Nanobody substitutions against a bacterial plasmid stabilization protein

The nanobody covered a surface near the N-terminus of a bacterial plasmid stabilization protein, where a strand ran into a helix and lysines lay among hydrophobic side chains. All structures and binding effects described here were predicted by computation, and none was measured.

Target sequence: MYSLKIHKEALKFIQSRSVSEKKIIKTKLNLLTENPFTHPRLDIKKMKGEEGVFRLRSGKIRIIYQVKESELLILVITAGFRGDIYKK

Starting nanobody: QVQLVESGGGLVQPGGSLRLSCAASGSDSSSYDRGWYRQAPGKQRELVAHIFSDGDTLYADSVKGRFTISRDNAKNTVYLQMNSLKPEDTAVYYCNEEPPPPGGYYSVDFGASGSWGQGTQVTVSS

A model of the two together, with the target as the first chain:
């Protein structure tokens, strides 16, 4: 299983969601630790132009993460709504 | 070696206000993240508010606009101003401190490490 770490700004976004939204996001992040590349219950897309970077979609929310396979580590880089997340 | 002492809890009527304080002793806490958590009977402990070492803040959705976290680094003290209190705010409130993680990457179980106080009871009832 992979370990998962979250950048401060992504953490702030996730923790400011409603209780029900946080439960959904936490469930999906736990599934990501089983397989960060693909899972039947997850909407994952590989990001063009960056090695090992993926996007997890949860409704209107997008979560960008990097997989460091040699360390069995997932780094959540940013999280936000669709229109906001691609501005940086 | 670090001791966290909460104070300011008590019984208050709905719509009332309380200010919690958490003094850290034994070492300088100015470079640490500080936070408030709460636990009602039969429920899991939940984050209420967090203040990062750089001064950024984060609030649970249920308290946003009603609660304000702040810190006074000269006194090694973190505060929680609780306004417009509701019966569902009834819980034991715990303060916490922990070092910010290297590179700014936190665990999924945010607030799972660090030092904790013994808690102060807040009861909101008529």
């Amino acid at each position: 299983m992979y370990s998962l770490k979250i950048h401060k700004e992504a953490l702030k976004f996730i923790q400011s969601r409603s209780v029900s939204e946080k439960k959904i996001i936490k469930t999906k992040l736990n599934l990501l630790t089983e397989n960060p590349f693909t899972h039947p219950r997850l909407d994952i897309k590989k990001m063009k132009g960056e090695e090992g970077v993926f996007r997890l979609r949860s409704g209107k929310i997008r979560i960008i993460y990097q997989v460091k396979e040699s360390e069995l580590l997932i780094l959540v880089i940013t999280a936000g709504f669709r229109g906001d997340i691609y501005k940086k | 070696q670090v001791q966290l002492v909460e104070s300011g809890g008590g019984l208050v009527q709905p719509g009332g206000s309380l200010r919690l304080s958490c003094a850290a002793s034994g070492s300088d806490s100015s470079s640490y993240d500080r936070g408030w958590y709460r636990q009602a009977p039969g429920k899991q402990r939940e984050l209420v508010a967090h203040i990062f070492s750089d001064g950024d803040t984060l609030y649970a959705d249920s308290v946003k606009g009603r609660f304000t976290i702040s810190r006074d680094n000269a006194k090694n003290t973190v505060y929680l101003q609780m306004n417009s209190l509701k019966p569902e705010d009834t819980a034991v409130y715990y303060c916490n401190e922990e070092p910010p993680p290297p590179g700014g990457y936190y665990s999924v179980d945010f607030g799972a490490s660090g030092s904790w106080g013994q808690g102060t009871q807040v009861t909101v009832s008529s």

Residues are numbered sequentially along each chain, not by an antibody scheme. The binder's CDR3 lay along target strand residues L4 to H7 and reached L75 on another strand, while CDR2 faced K8, K12 and Q15 on the helix. Each round altered the running best, initially the starting nanobody, and was compared with it.

Round 1 combined L58S in CDR2 with Y106Q in CDR3. Binder L58 had packed against target K12 and Q15, while Y106 had lain against K8 and L11 and made a backbone hydrogen bond with I6. There was reason to expect much weaker binding from the pair, and it was dropped. The variant could not be placed reliably on the target. Replacing two large side chains with smaller polar ones probably removed too much packing, though their effects could not be separated.

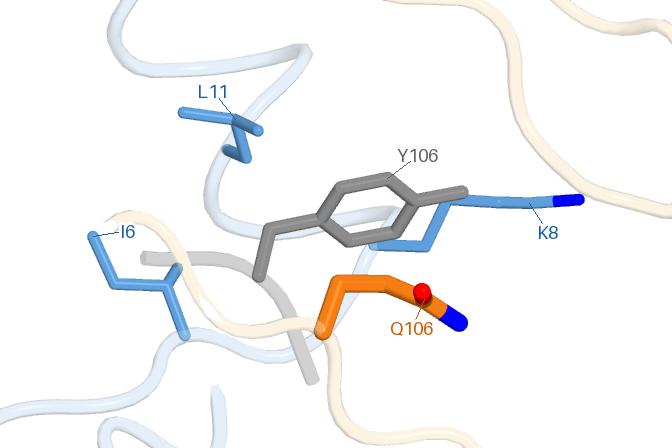
Y106Q beside target I6, K8 and L11, with the old side chain gray, the new one orange and target residues blue. Only one of the repeated predictions is pictured each time, with dashes for its possible hydrogen bonds; only those that persist from model to model count as bonds in the text.

Round 2 made Y59S in CDR2 and F110L in CDR3. Binder Y59 had only grazed target Q15 and S16, and F110 had rested on L11. In the predictions, the substitutions appeared to boost binding, and both entered the running best. S59 still brushed Q15, and L110 kept the L11 contact. Binder V108 shifted from target L4 to I6, and binder D109 gained a salt bridge with K26. CDR3 may have settled into a better fit, but neither substitution could be credited alone.

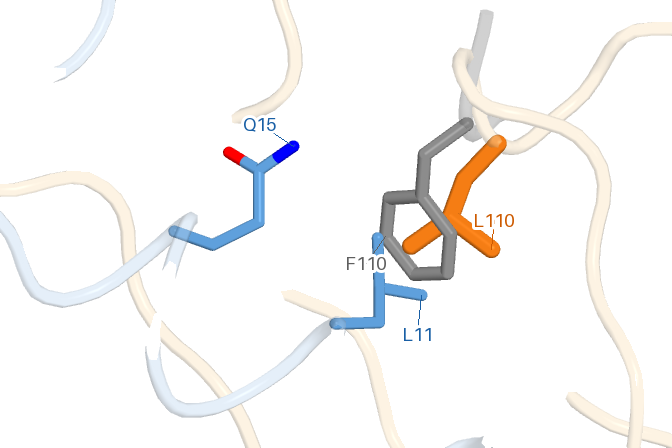
F110L with target L11 and Q15.

Round 3 reversed a CDR2 charge with D54R, where the aspartate had formed a salt bridge with target K8. Introducing it was predicted to leave binding about the same, so D54 stayed. The arginine made no lasting contact with the target. The original bridge was apparently dispensable, perhaps because binder D56 also paired with K8.

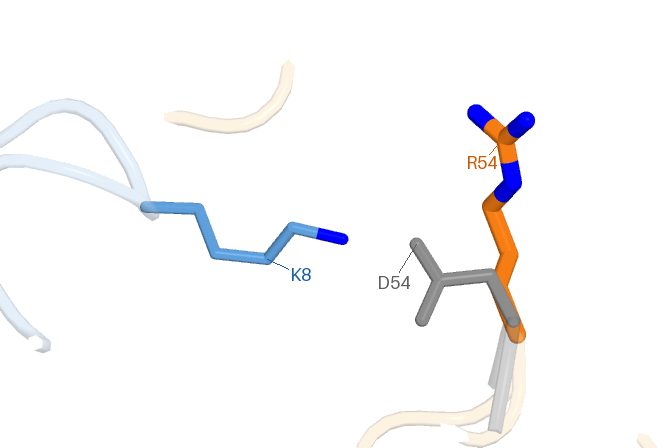
D54R with target K8.

Round 4 paired F52D in CDR2 with Y105A in CDR3. Binder F52 had packed against target K8 and K12, and Y105 had spanned K5, I6, H7 and L75. According to the structural model, the pair greatly decreased binding, and it was discarded. No dependable binding arrangement emerged. Each loop had lost an aromatic ring, and an acid near the lysines apparently could not make up for the missing surface.

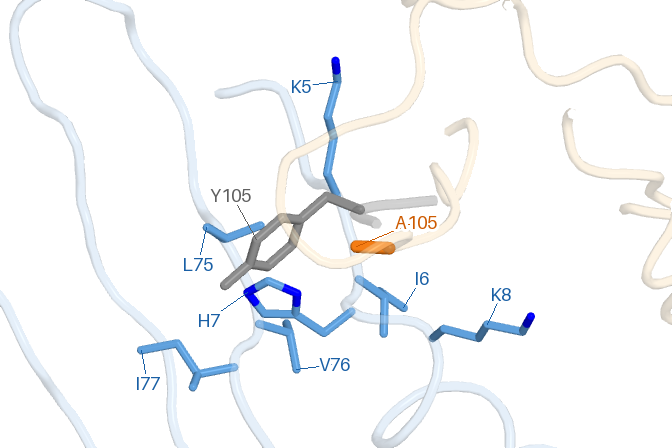
Y105A with target K5, I6, H7, K8 and L75 to I77.

Round 5 made F52N and D56E in CDR2. Binder F52 had lain on target K8 and K12, while D56 had bridged to both, packed against K12 and sat near the like-charged E9. Predicted binding after these substitutions was sharply reduced, tentatively, and neither was kept. The variant's position on the target was uncertain. Asparagine may have been a poor cover for the lysines' hydrocarbon stems, or the longer acid may have fitted badly beside E9.

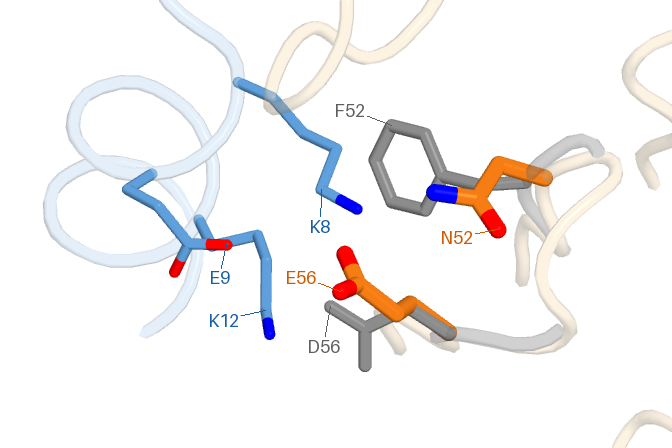
D56E and F52N with target K8, E9 and K12, the variant laid onto the earlier design's pose.

Round 6 tested Y106V alone, replacing the ring that lay against target K8 and L11. There was reason to expect weaker binding, so the tyrosine stayed. Valine preserved the backbone bond to I6 but reached neither K8 nor L11. Binder D61 gained a salt bridge with K22, while D109 lost its bridge to K26 and CDR2 rearranged its contacts. The short side chain probably left the space against the helix underfilled.

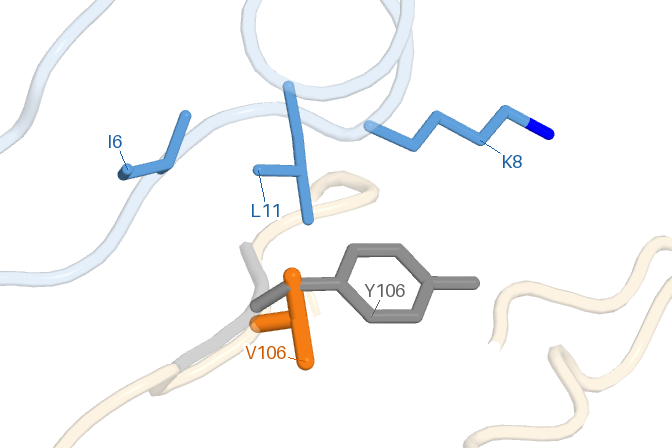
Y106V with target I6, K8 and L11.

Round 7 made S107D in CDR3, where the serine had had only glancing contact with target K5 and L11. Going by the computation, the substitution appeared to boost binding, and it joined the running best. The aspartate formed a salt bridge with K5. That likely explained the gain, since a little-used position now complemented a nearby positive charge.

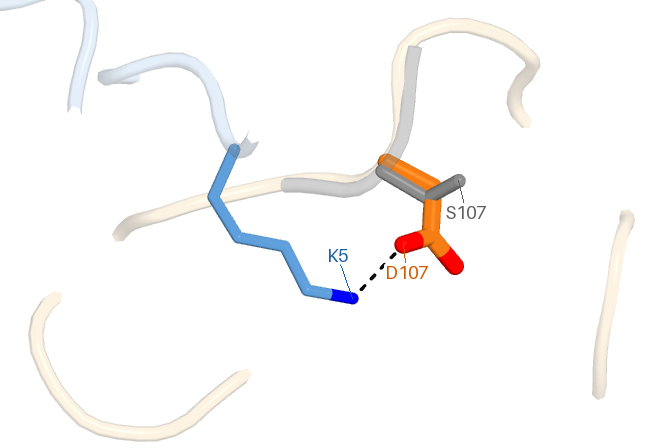
S107D with target K5.

Round 8 combined F52Y and T57L in CDR2. Binder F52 had packed on target K8 and K12, and T57 had just brushed K12. Introducing the pair was predicted to lower binding substantially, and it was set aside. Both new residues made the same contacts as the old ones, leaving the loss unexplained. The added hydroxyl may have been hard to accommodate, or leucine may have disturbed the loop.

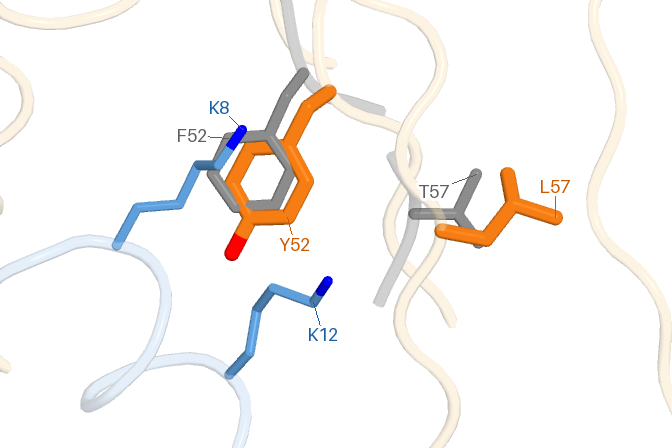
F52Y and T57L with target K8 and K12.

Round 9 tried Y106R at the tyrosine that touched target K8 and L11 and bonded to the I6 backbone. According to the structural model, this decreased binding, and the running best was unchanged. Arginine held the I6 bond and the L11 contact but no longer packed on K8, and binder V108 lost a hydrogen bond to the Q15 backbone region of the helix interface. A flexible, positive side chain was probably a poor replacement for a flat ring beside a lysine.

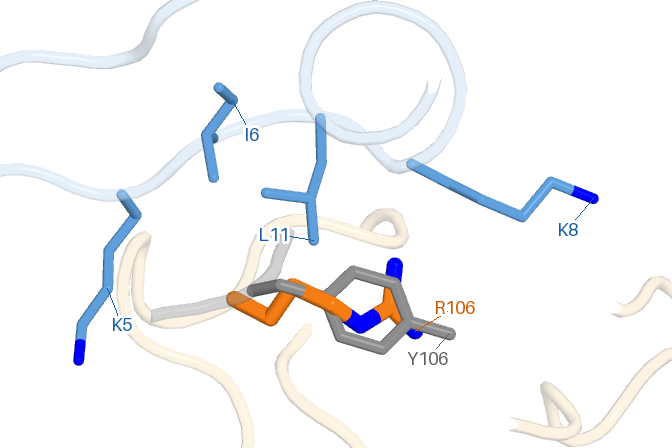
Y106R with target K5, I6, K8 and L11.

Round 10 made G104P and V108I in CDR3. Binder G104 had formed a backbone hydrogen bond with target K8, while V108 had packed on I6 and made a backbone hydrogen bond to Q15. Predicted binding after the substitutions was improved, tentatively, and both were carried forward. The earlier contacts survived, with P104 now also packing on H7 and I108 reaching K26. Both added nonpolar surface, and proline may have stiffened the loop, but their separate contributions were unknown.

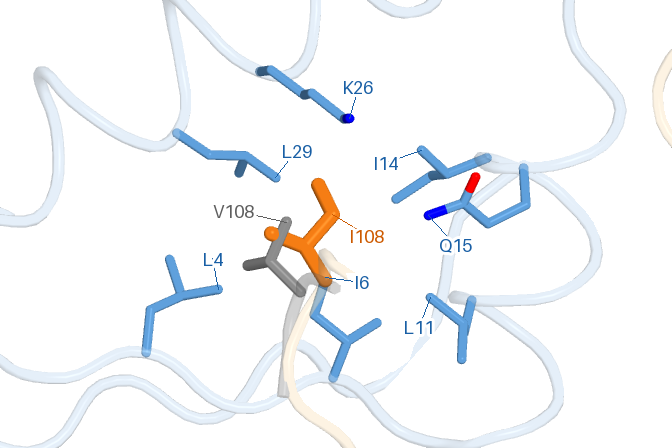
V108I with target L4, I6, L11, I14, Q15, K26 and L29.

Round 11 tested Y106L, again at the ring lying on target K8 and L11. There was reason to expect far weaker binding, and the leucine was not adopted. It retained both packing contacts and the I6 backbone bond, so the local contacts did not explain the drop. Elsewhere, binder P104 left H7 and D56 stopped packing on K12, while framework E46 and D61 met target V19 and R17. This hinted that tyrosine's shape helped set how the whole nanobody sat.

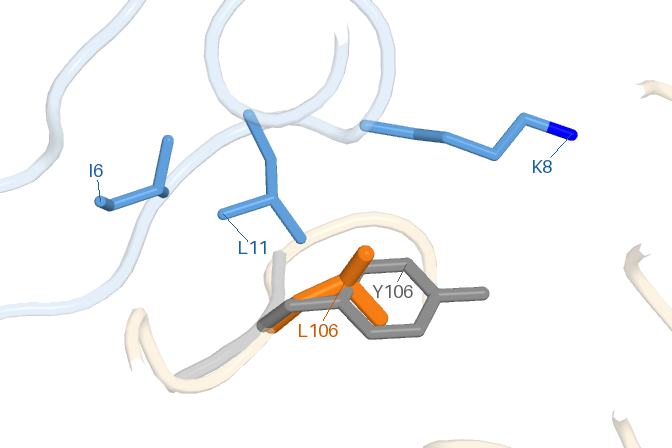
Y106L with target I6, K8 and L11.

Round 12 paired Y105S with S113D in CDR3. Binder Y105 had covered target K5, I6, H7 and L75, whereas S113 had made no consistent contact. In the predictions, the pair appeared to compromise binding severely, and it was dropped. S105 packed only on K5, D113 stayed off the target, and binder P104 lost its backbone bond with K8. Losing the ring was the likelier cause, although it was not tested alone.

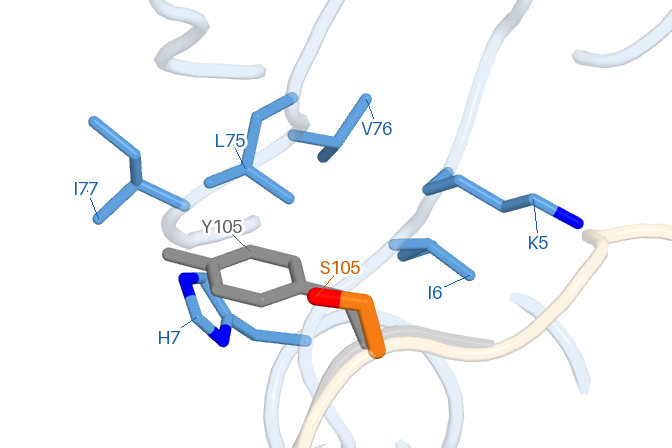
Y105S with target K5, I6, H7 and L75 to I77.

Round 13 repeated Y106R, now in the design carrying P104 and I108, where the tyrosine still packed on target K8 and L11. Introducing it was predicted to lower binding, so Y106 remained. Arginine again kept I6 and L11 but lost K8, and a new contact between binder L58 and target L11 apparently did not compensate. The preference for tyrosine thus seemed to survive changes to its neighbors.

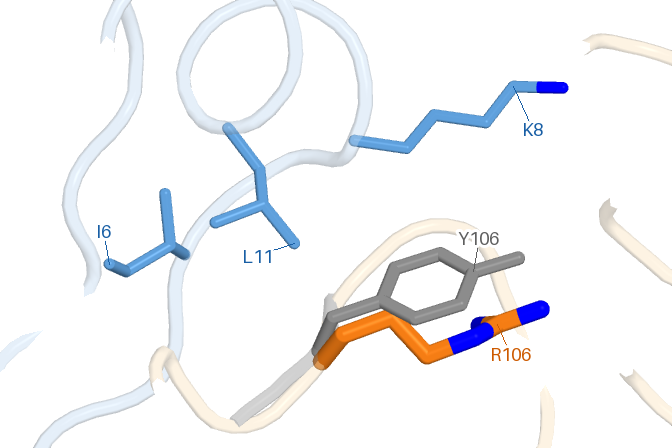
Y106R with target I6, K8 and L11.

Round 14 combined Y105P with I108V. Binder Y105 had lain across target K5, I6, H7 and L75, and I108 had touched I6 and K26 and hydrogen-bonded to Q15. According to the structural model, the pair greatly decreased binding, and it was discarded. P105 made no stable contact, V108 lost K26, and binder P104 lost both H7 and its bond with K8. Since valine had served at 108 in earlier designs, the proline was the stronger suspect, removing a ring and possibly bending the loop away from the strand.

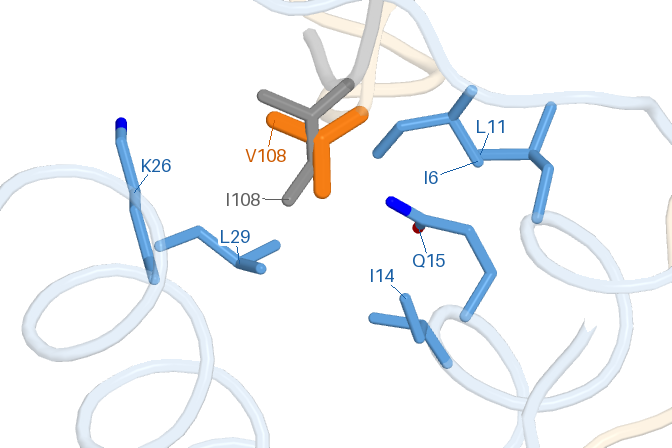
I108V with target I6, L11, I14, Q15, K26 and L29.

Round 15 made Y106V and I108A, shortening the side chains that had packed on target K8 and L11 and on I6 and K26, respectively. Predicted binding afterward was heavily reduced, tentatively, and neither was kept. V106 retained only its backbone bond with I6, and A108 only its packing on I6. Binder F52 and D56 also lost packing on the helix lysines. The drop exceeded that for Y106V alone, suggesting that bulk at 108 mattered too, although the parent design differed.

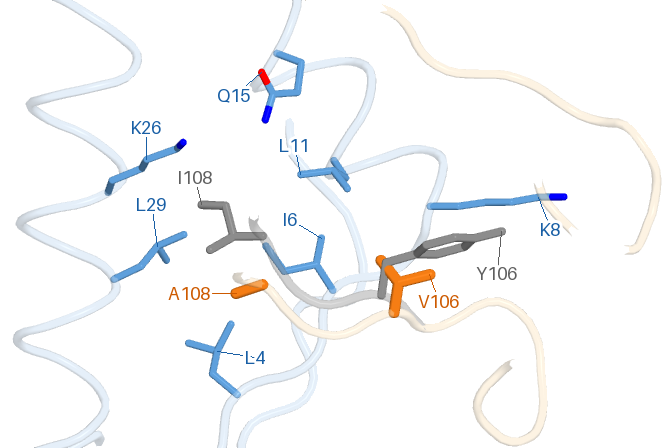
Y106V and I108A with target L4, I6, K8, L11, Q15, K26 and L29.

Round 16 replaced both adjacent tyrosines through Y105S and Y106W. Binder Y105 had covered target K5, I6, H7 and L75, and Y106 had packed on K8 and L11. There was reason to expect much weaker binding, and the running best stood. Tryptophan kept the contacts of Y106, but S105 merely skimmed the strands, and binder P104 came away from H7 and K8. The larger ring apparently could not offset the loss next door, and its own effect remained unknown.

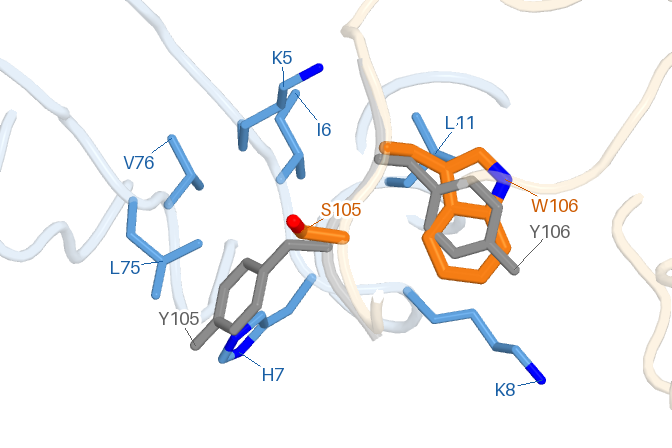
Y106W and Y105S with target K5, I6, H7, K8, L11, L75 and V76.

Round 17 made D107W and D109E in CDR3, where the aspartates had formed salt bridges with target K5 and K26, respectively. Going by the computation, the pair appeared to compromise binding severely, and it was not adopted. E109 kept the bridge to K26, while W107 traded its bridge for packing on L4 and K5. Together with round 7, this suggested that charge served better than bulk at 107, though the longer acid at 109 may also have contributed.

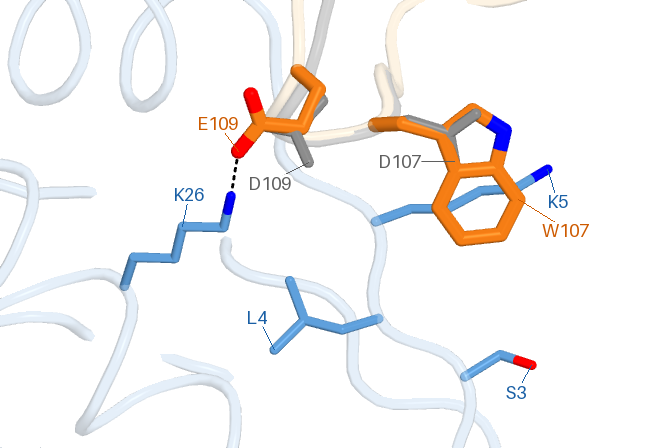
D107W and D109E with target S3, L4, K5 and K26.

The best design overall came from round 10 and carried Y59S, G104P, S107D, V108I and F110L. It was predicted to bind far better than the starting nanobody, with a confidently modelled interface.

Final nanobody: QVQLVESGGGLVQPGGSLRLSCAASGSDSSSYDRGWYRQAPGKQRELVAHIFSDGDTLSADSVKGRFTISRDNAKNTVYLQMNSLKPEDTAVYYCNEEPPPPGPYYDIDLGASGSWGQGTQVTVSS

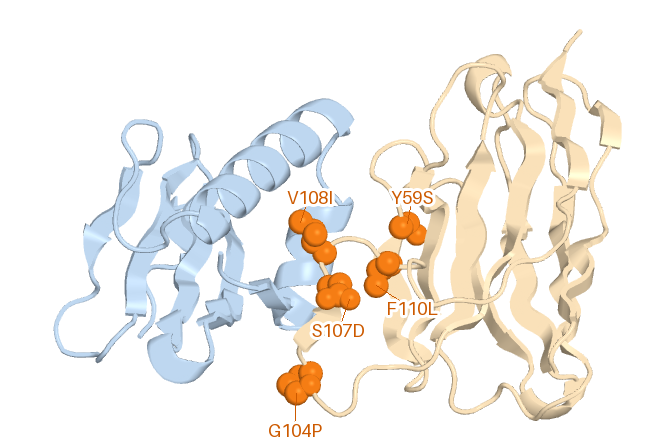
The final complex, with the target pale blue, the binder pale orange and side chains that differ from the start as orange spheres.

Against this target, the predictions favored a CDR3 that hydrogen-bonded to the backbone of I6 and K8 and carried tyrosines at 105 and 106, the first across the strands and the second against K8 and L11. Every variant that altered either tyrosine fared worse, even when similar contacts remained. Around them, the favored design placed nonpolar side chains, with P104 on target H7, I108 on I6 and K26, and L110 on L11. An acid at 107 paired with target K5, the only gain traced to a single substitution, and another at 109 paired with K26.

In CDR2, the predictions favored keeping F52, D56 and L58 against the helix at K8, K12 and Q15, although these were only ever changed alongside other residues, while D54 tolerated a charge reversal. They argued against shrinking the aromatic residues, putting a positive charge at 106, or giving up the K5 salt bridge for bulk. The target's lysines seemed best met with both packing along their stems and acids at their tips.